# Reshaping a nanobody against a Eubacteriales DNA-binding protein

The starting design is a 118-residue nanobody that sits against helices and loops of a DNA-binding protein from Eubacteriales, using its three binding loops (CDR1, CDR2 and CDR3) and part of its framework. All structures and binding effects here come from computation, not measurement.

Target, possibly one domain of the protein: MMYKTPDIVKEQREKLYDLCQNHHKDGLLTPRQVAEFLGKDYTWLLNAIYSGAVPFAFGTNKSVGRGNCCIPVLPFWEYMTQHMREN

Starting nanobody: QVKLEESGGGLVQAGGSLRLSCAASGSISSLDYMGWFRQAPGKEREFVADIKLSKGKIYYADSVKGRFTIYRDNYKNTVYLQMNSLKPEDTAVYYCNAENLSRSVEYWGQGTQVTVSS

A model of the two together, with the target as the first chain:
């Protein structure tokens, strides 16, 4: 028996593709873009990045105190899609 | 492209109030967020508050909730930060920040000094 993919999953796949394809700058996303995609508060995402809990963001941000973080599209895409390929 | 000009900083005694202003000019129709960060000497720049321009959704850092209020003037491209019950720990340079989500571009102002004496 084949299981039908839930509509919300299809919708999120489309949003993920659009974000990564059309709304990066030189292969980078901002924390606000990612927070909007996840439906989470910006402050929640920043705290998660600064604590080192986010595997797709690079954390020079906490050491320099400039409010910058680096969210490269490639690791973000791979993290968000890793279960779609296997599962 | 977009220029941000802060004003309203100064010296104030603990328990006092200040209101910061940030005026945006240039290609401002593309902005999705405006808000404030701050940086104290020897510390990392930290988020203070922002507002989503399309829907007015507001976020605050925990350290300022209940004391600071962000709001905008819909007829002027200006965002305000009302800072009440100020503490010496609020002493910092306050920076206006704006973001265009579609182009992944951030803009920063020059900063305005806020000093809270005990």
């Amino acid at each position: 028996m084949m299981y039908k993919t839930p509509d919300i999953v299809k919708e999120q796949r489309e949003k993920l593709y659009d974000l990564c394809q059309n709304h990066h700058k030189d292969g980078l996303l901002t924390p606000r873009q990612v927070a909007e995609f996840l439906g989470k508060d910006y402050t929640w995402l920043l705290n998660a990045i600064y604590s080192g809990a986010v595997p797709f963001a690079f954390g020079t941000n906490k050491s320099v105190g400039r409010g910058n973080c680096c969210i490269p599209v490639l690791p973000f895409w791979e993290y968000m899609t890793q279960h779609m390929r296997e599962n | 492209q977009v220029k941000l000009e802060e004003s309203g900083g100064g010296l104030v005694q603990a328990g006092g109030s200040l209101r910061l202003s940030c005026a945006a000019s240039g290609s401002i129709s593309s902005l999705d967020y405006m808000g404030w960060f701050r940086q104290a000497p020897g510390k990392e720049r930290e988020f203070v508050a922002d507002i989503k321009l399309s829907k007015g959704k507001i976020y605050y850092a925990d350290s300022v909730k209940g004391r600071f209020t962000i709001y905008r003037d819909n007829y002027k491209n200006t965002v305000y930060l009302q800072m009440n019950s100020l503490k010496p720990e609020d002493t910092a340079v306050y920076y206006c920040n704006a973001e265009n989500l579609s182009r992944s571009v951030e803009y920063w102002g020059q900063g305005t000094q806020v000093t809270v004496s005990s």

Numbering runs sequentially along each chain, not by an antibody scheme. The binder surrounds target Arg32: Asp50 and Glu99 form salt bridges with it, Asn97 hydrogen-bonds to it, and Tyr33 and Leu101 lie against it. Binder Tyr33 and Lys52 engage target Glu36, while framework Phe37 and Phe47 cover target Tyr42. CDR3 also reaches the target loop from His23 to Lys25.

Each mutant is compared with its parent, the best design so far. Swaps are always in the binder.

## Tyrosine in place of Asp50 and Leu101, lysine in place of Arg103, arginine in place of Ser104

Q: What do these swaps across CDR2 and CDR3 do?

A: Predicted affinity decreases sharply, and no reliable pose emerges. Tyrosine cannot reproduce Asp50's salt bridge to target Arg32, and larger residues at 101 and 104 may crowd target Gln33. The starting design remains the parent.

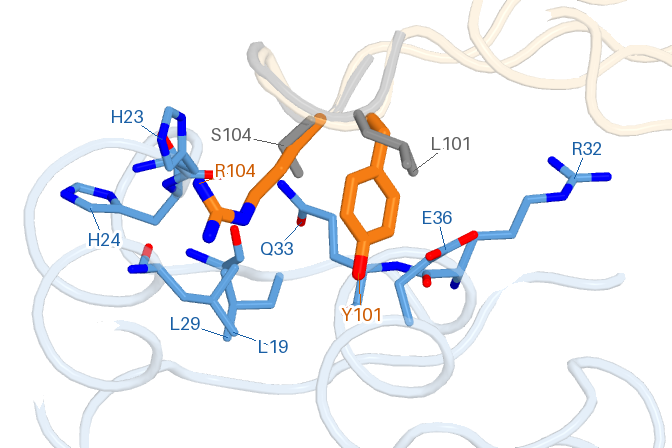
Arginine in place of Ser104 and tyrosine in place of Leu101, overlaid on the parent's pose near target Arg32 and Gln33, with old side chains gray, new ones orange and target residues blue. Throughout, dashed lines are the polar contacts of just the one model drawn; the text follows the consensus of the predictions, so the two can differ.

## Threonine in place of Tyr59 and Arg103, lysine in place of Ser102

Q: What follows from trimming CDR2 and shifting a charge along CDR3?

A: Predicted affinity increases, and this mutant becomes the parent. Tyr59 rested against target Asp41, whereas Thr59 just grazes target Thr43. Lys102 keeps the hydrogen bond to target His23, which runs through the backbone, and position 103 stays peripheral. These contacts do not explain the gain.

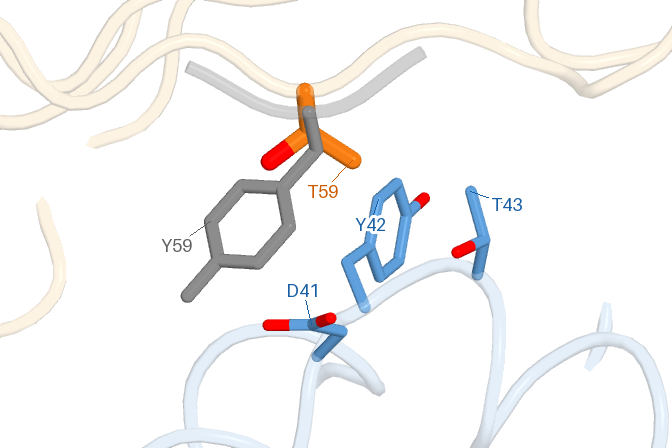
Threonine in place of Tyr59, beside target Asp41, Tyr42 and Thr43.

## Arginine in place of Tyr33, alanine in place of Leu101, aspartate in place of Glu106

Q: How does the new parent respond to these CDR1 and CDR3 swaps?

A: With a large decrease in predicted affinity and no dependable pose. Tyr33 and Leu101 both lie against target Arg32 and Glu36. Arginine may repel the former, while alanine offers much less packing surface.

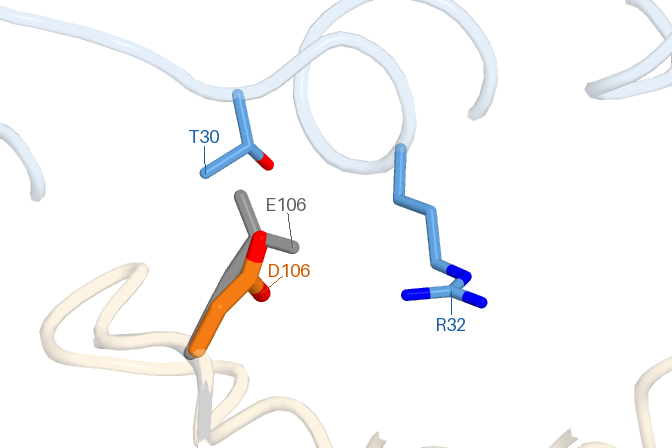
Aspartate in place of Glu106, overlaid on the parent's pose near target Thr30 and Arg32.

## Glutamate in place of Asp50, phenylalanine in place of Leu101, threonine in place of Ser104, lysine in place of Glu106

Q: What about three enlargements and a charge reversal?

A: Predicted affinity decreases steeply, leaving the pose uncertain. The enlargements keep their chemical class but may disturb the fit around target Arg32 and Gln33. Lys106 could also bring positive charge near that arginine.

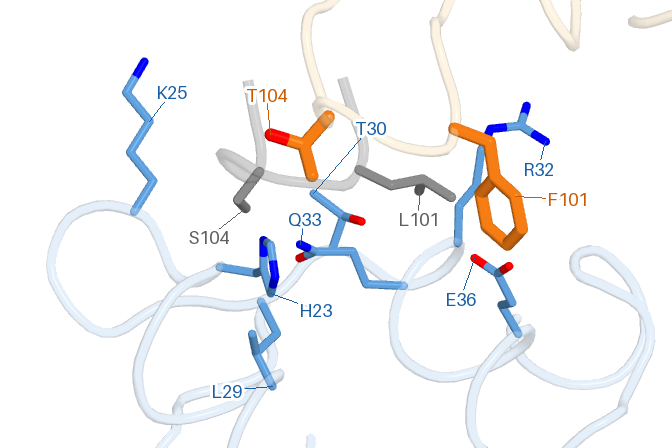
Threonine in place of Ser104 and phenylalanine in place of Leu101, near target Lys25, Arg32 and Gln33.

## Histidine in place of Lys52, leucine in place of Ser104, tyrosine in place of Val105

Q: Where does less charge in CDR2, with more bulk in CDR3, lead?

A: To a large decrease in predicted affinity, without a trustworthy pose. Mostly neutral histidine probably weakens the salt bridge to target Glu36, and the bulkier pair may not fit beside target Lys25.

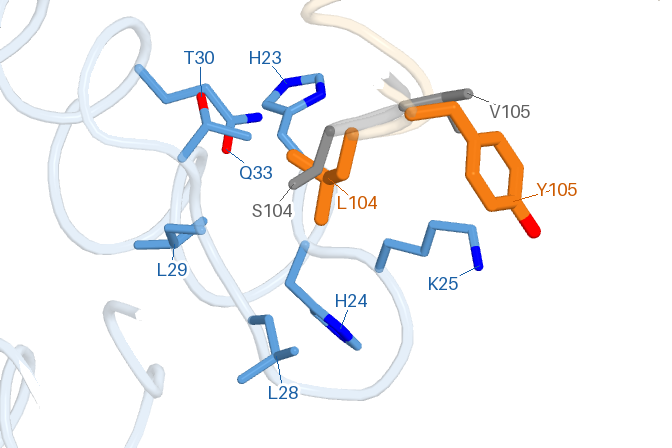
Leucine in place of Ser104 and tyrosine in place of Val105, overlaid on the parent's pose near target Lys25 and Gln33.

## Arginine in place of Lys57, valine in place of Leu101, leucine in place of Lys102, lysine in place of Ser104

Q: How does this rearrangement of basic and nonpolar residues fare?

A: Predicted affinity decreases greatly, and the binder cannot be placed reliably. Arginine could preserve Lys57's salt bridge to target Asp41, so suspicion falls more on CDR3, where Lys104 would neighbor the like-charged target Lys25.

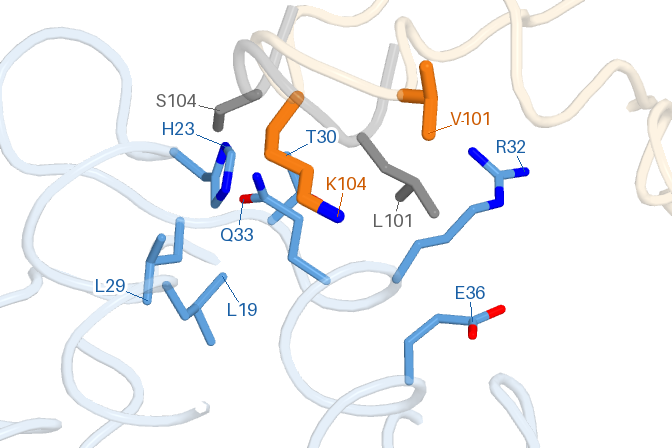
Lysine in place of Ser104 and valine in place of Leu101, overlaid on the parent's pose near target Arg32 and Gln33.

## Serine in place of Asp32 and Thr103, tyrosine in place of Thr59

Q: What happens when tyrosine returns alongside two serines?

A: Predicted affinity decreases. Tyr59 regains target Asp41 and Lys102 settles against target His23, but Phe37 loses target Tyr42. Contacts at binder positions 32 and 103 are unchanged, which hints, without proof, that threonine suits position 59 better.

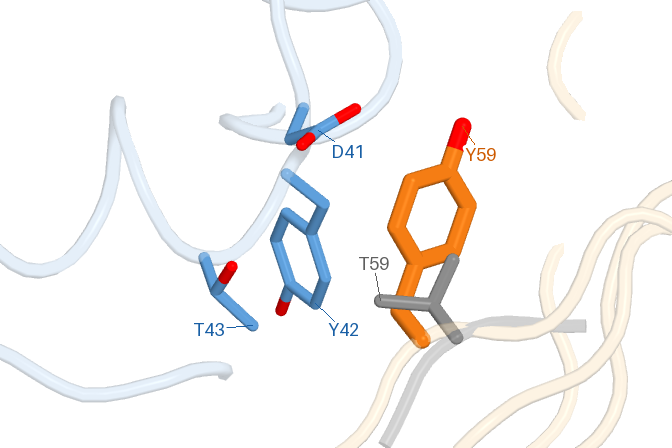
Tyrosine in place of Thr59, beside target Asp41, Tyr42 and Thr43.

## Valine in place of Tyr33, arginine in place of Lys57, tyrosine in place of Lys102

Q: What does one swap in each loop bring?

A: A steep decrease in predicted affinity, with no convincing pose. Valine has neither the ring that Tyr33 lays against target Arg32 nor a hydroxyl for target Glu36, though the other swaps may contribute.

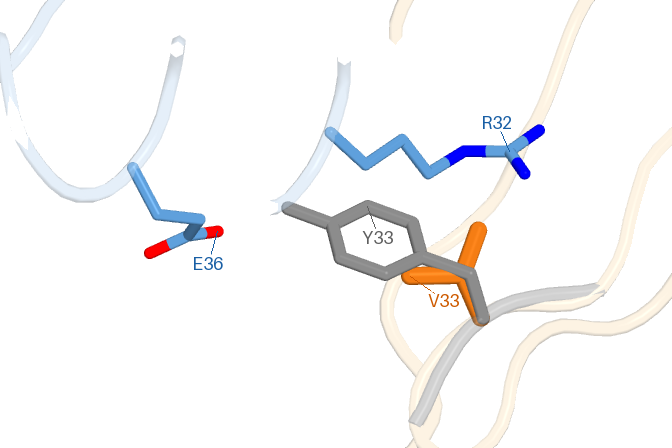
Valine in place of Tyr33, overlaid on the parent's pose near target Arg32 and Glu36.

## Asparagine in place of Tyr33, arginine in place of Lys52, aspartate in place of Ser104, serine in place of Glu106

Q: How does this set of polar replacements compare?

A: Predicted affinity decreases sharply, and the pose is unresolved. Asp104 might seem a partner for target Lys25, but any attraction appears outweighed, perhaps by losing Tyr33's hold on target Arg32 and Glu36.

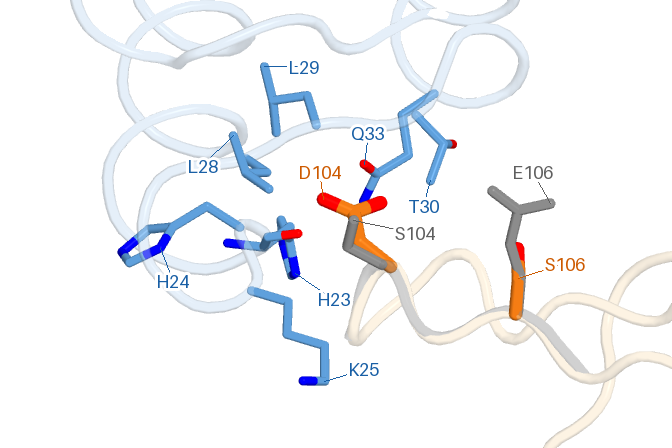
Aspartate in place of Ser104 and serine in place of Glu106, overlaid on the parent's pose near target Lys25, Thr30 and Gln33.

## Alanine in place of Ser104

Q: What does removing one hydroxyl from CDR3 do?

A: Predicted affinity increases, and Ala104 is carried forward. It still rests against target Lys25 but gives up serine's hydrogen bond to target Gln33. A polar group must shed water to enter an interface, and this bond may not have repaid that cost.

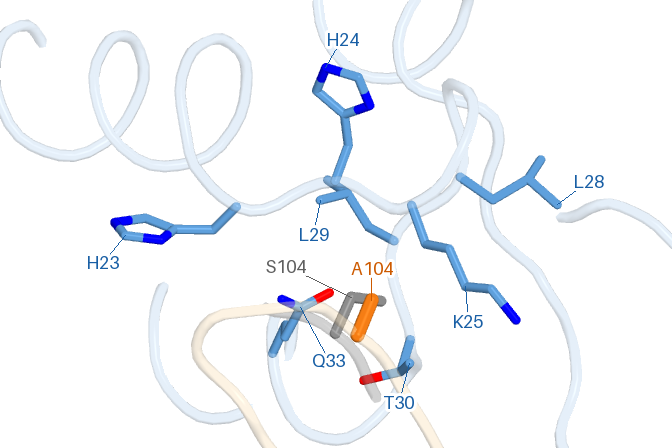
Alanine in place of Ser104, near target His24, Lys25 and Gln33.

## Leucine in place of Asp50, glutamate in place of Val105, aspartate in place of Glu106

Q: What if a negative charge moves from CDR2 to CDR3?

A: Predicted affinity decreases. Leu50 trades a salt bridge for packing against target Arg32 and Tyr42, and position 105 stays against target Lys25. The shorter Asp106 loses target Thr30. Either lost contact could account for the decline.

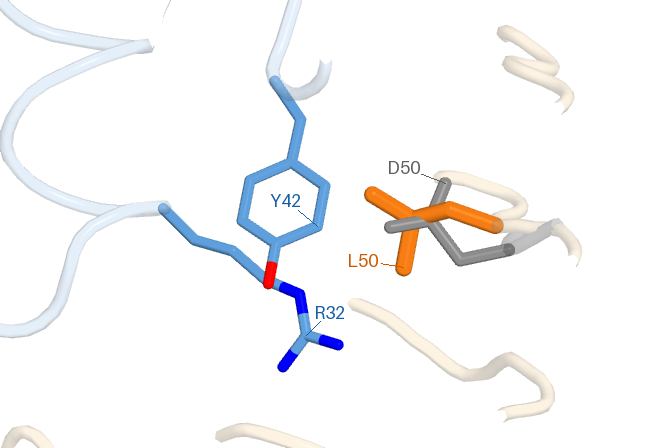
Leucine in place of Asp50, beside target Arg32 and Tyr42.

## Leucine in place of Asp50, asparagine in place of Lys52, tryptophan in place of Asn97, glutamate in place of Val105

Q: How do Leu50 and Glu105 fare in different company?

A: This time predicted affinity increases, and all four swaps enter the parent. Leu50 meets target Tyr42, while Asn52 gives up the salt bridge to target Glu36. Trp97 lies against target Arg32 instead of hydrogen-bonding to it, and Glu106 gains a salt bridge to that arginine.

Aromatic rings suit arginine's flat, charged end, so tryptophan and a new acidic partner may together more than replace Asp50. No single swap can take the credit.

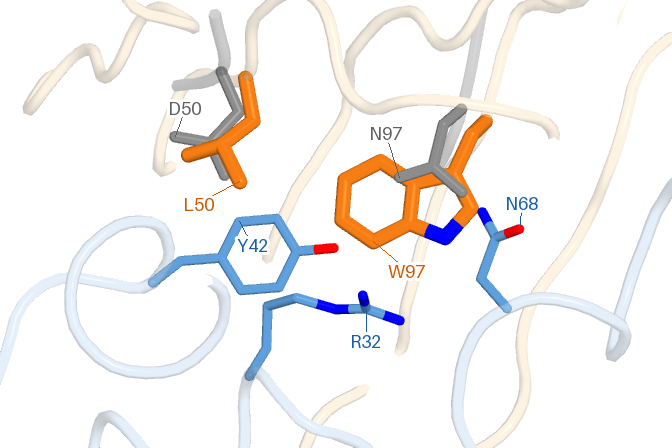
Leucine in place of Asp50 and tryptophan in place of Asn97, near target Arg32, Tyr42 and Asn68.

## Leucine in place of Thr59

Q: What does a larger, nonpolar residue do at this CDR2 position?

A: Predicted affinity decreases greatly, and the pose changes. Thr59 sat against target Thr43, whereas Leu59 meets target Pro72, Val73 and Leu74. Leucine may favor that competing hydrophobic patch at the expense of the original interface.

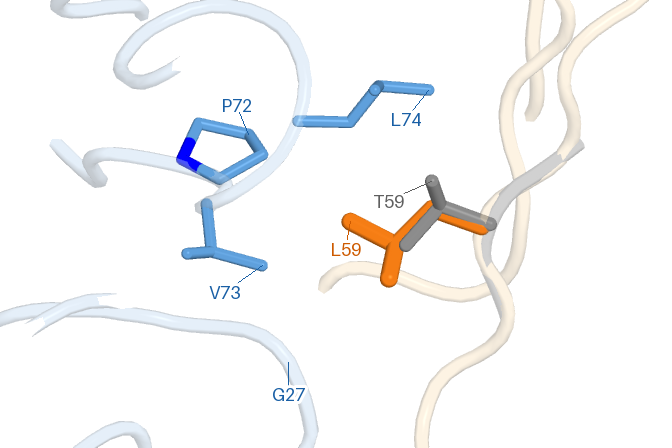
Leucine in place of Thr59 near target Pro72, Val73 and Leu74, with the parent overlaid on the new pose.

## Isoleucine in place of Leu50

Q: Does moving a side-chain branch in CDR2 matter?

A: It does: predicted affinity decreases. Ile50 still touches target Tyr42, and polar contacts appear elsewhere with target Glu36 and Lys25. However, Phe47 loses target Thr43 and Glu106 loses target Thr30, suggesting that this packing outweighs the added bonds.

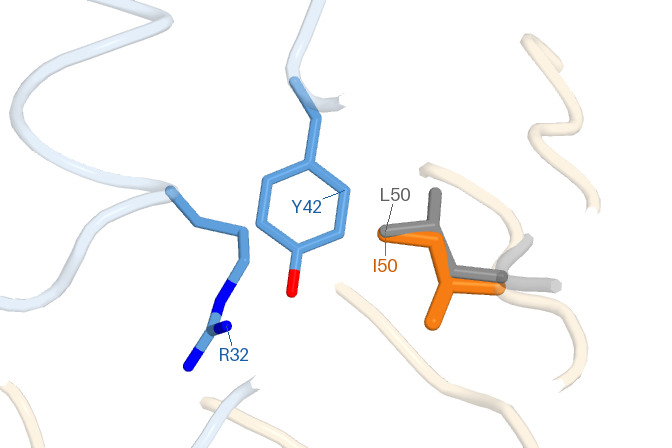
Isoleucine in place of Leu50, beside target Arg32 and Tyr42.

## Valine in place of Ile28 and Glu105, asparagine in place of Trp97, serine in place of Ala104

Q: What comes of three CDR3 reversions and a CDR1 swap?

A: A large decrease in predicted affinity. Hydrogen bonds to target Arg32 and Gln33 return, and target Glu36 gains contacts. Yet tryptophan's packing disappears, position 105 only brushes target Lys25, and Glu106 leaves target Thr30. Position 28 makes no lasting contact either way, so lost CDR3 packing seems the likelier cause.

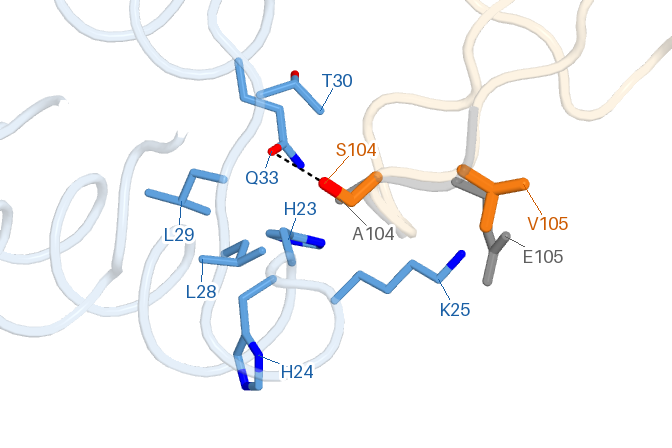
Serine in place of Ala104 and valine in place of Glu105, near target Lys25, Thr30 and Gln33.

## Asparagine in place of Tyr33, methionine in place of Leu50, glutamate in place of Thr59, glycine in place of Glu99

Q: How does the parent take these swaps across all three loops?

A: Predicted affinity decreases steeply, with no credible pose. Glycine removes the side chain that engages target Thr30 and Arg32, and asparagine removes a ring from the same arginine, plausibly dismantling the center of the interface.

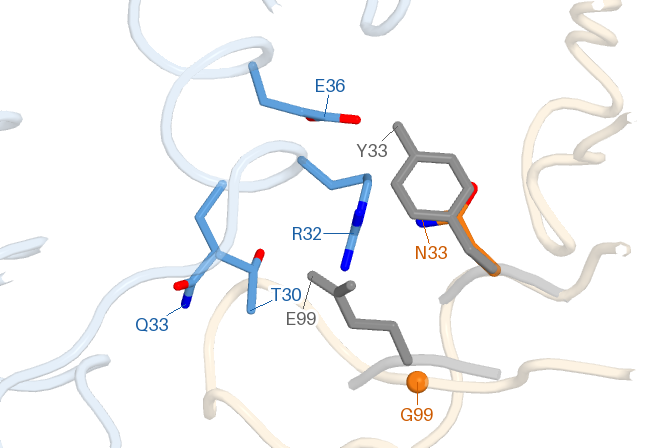
Glycine in place of Glu99 and asparagine in place of Tyr33, overlaid on the parent's pose near target Thr30, Arg32 and Glu36.

## Asparagine in place of Thr103

Q: What about exchanging one small polar CDR3 residue for another?

A: Predicted affinity decreases sharply, and the pose becomes uncertain. Thr103 only skims target His23, His24 and Lys25, so its contacts do not explain this. An effect on loop shape is possible.

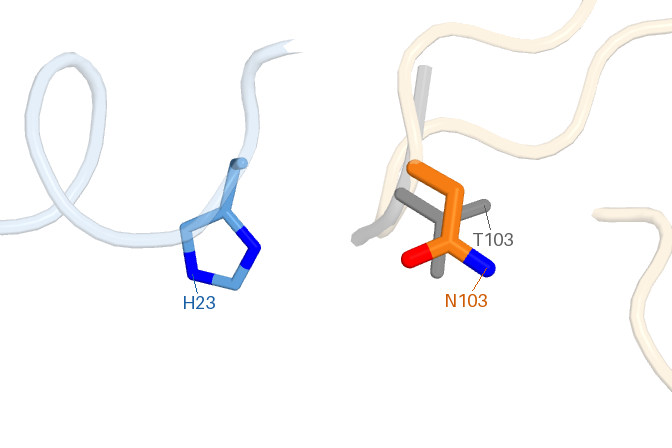
Asparagine in place of Thr103, near target His23.

## Asparagine in place of Tyr33, proline in place of Glu99, valine in place of Ala104

Q: What results from this combination in CDR1 and CDR3?

A: Predicted affinity shows a large decrease, with no reliable placement. Proline cannot supply Glu99's salt bridge to target Arg32 and may distort the loop. Tyr33's ring is also gone, and valine may crowd target His24 and Lys25.

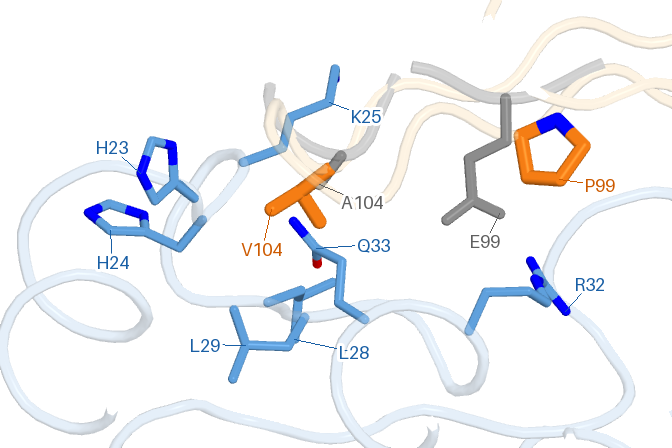
Valine in place of Ala104 and proline in place of Glu99, overlaid on the parent's pose near target His24, Lys25 and Arg32.

## What this target wants from a binder

The best design is the mutant that introduces Trp97. It also differs from the start by Leu50, Asn52, Thr59, Lys102, Thr103, Ala104 and Glu105. Its predicted affinity is far higher than the start's, and its modelled interface is moderately confident.

Final nanobody: QVKLEESGGGLVQAGGSLRLSCAASGSISSLDYMGWFRQAPGKEREFVALINLSKGKITYADSVKGRFTIYRDNYKNTVYLQMNSLKPEDTAVYYCWAENLKTAEEYWGQGTQVTVSS

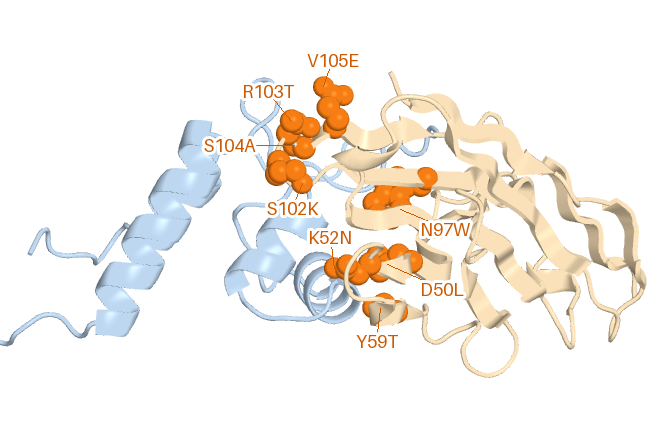
The final complex, with the target pale blue, the binder pale orange and side chains that differ from the start as orange spheres.

The predictions favor enclosing target Arg32 with both packing surface and negative charge: aromatic Tyr33 and Trp97, aliphatic Leu101, and acidic Glu99 and Glu106. Tyr33 also hydrogen-bonds to target Glu36. Nearby, they favor hydrophobic Phe47 and Leu50 against target Tyr42 and compact Thr59 against target Thr43, with basic Lys57 pairing with target Asp41. Along the target's His23 to Lys25 loop, they favor Thr103 and a tiny, nonpolar Ala104.

Single swaps argue against isoleucine at binder position 50, leucine at 59 and asparagine at 103. Replacing Tyr33, Glu99 or Leu101, or putting anything larger than serine at 104, always accompanies a large predicted loss, although only in combination with other swaps. Overall, the predictions appear to favor close fit over additional polar bonds.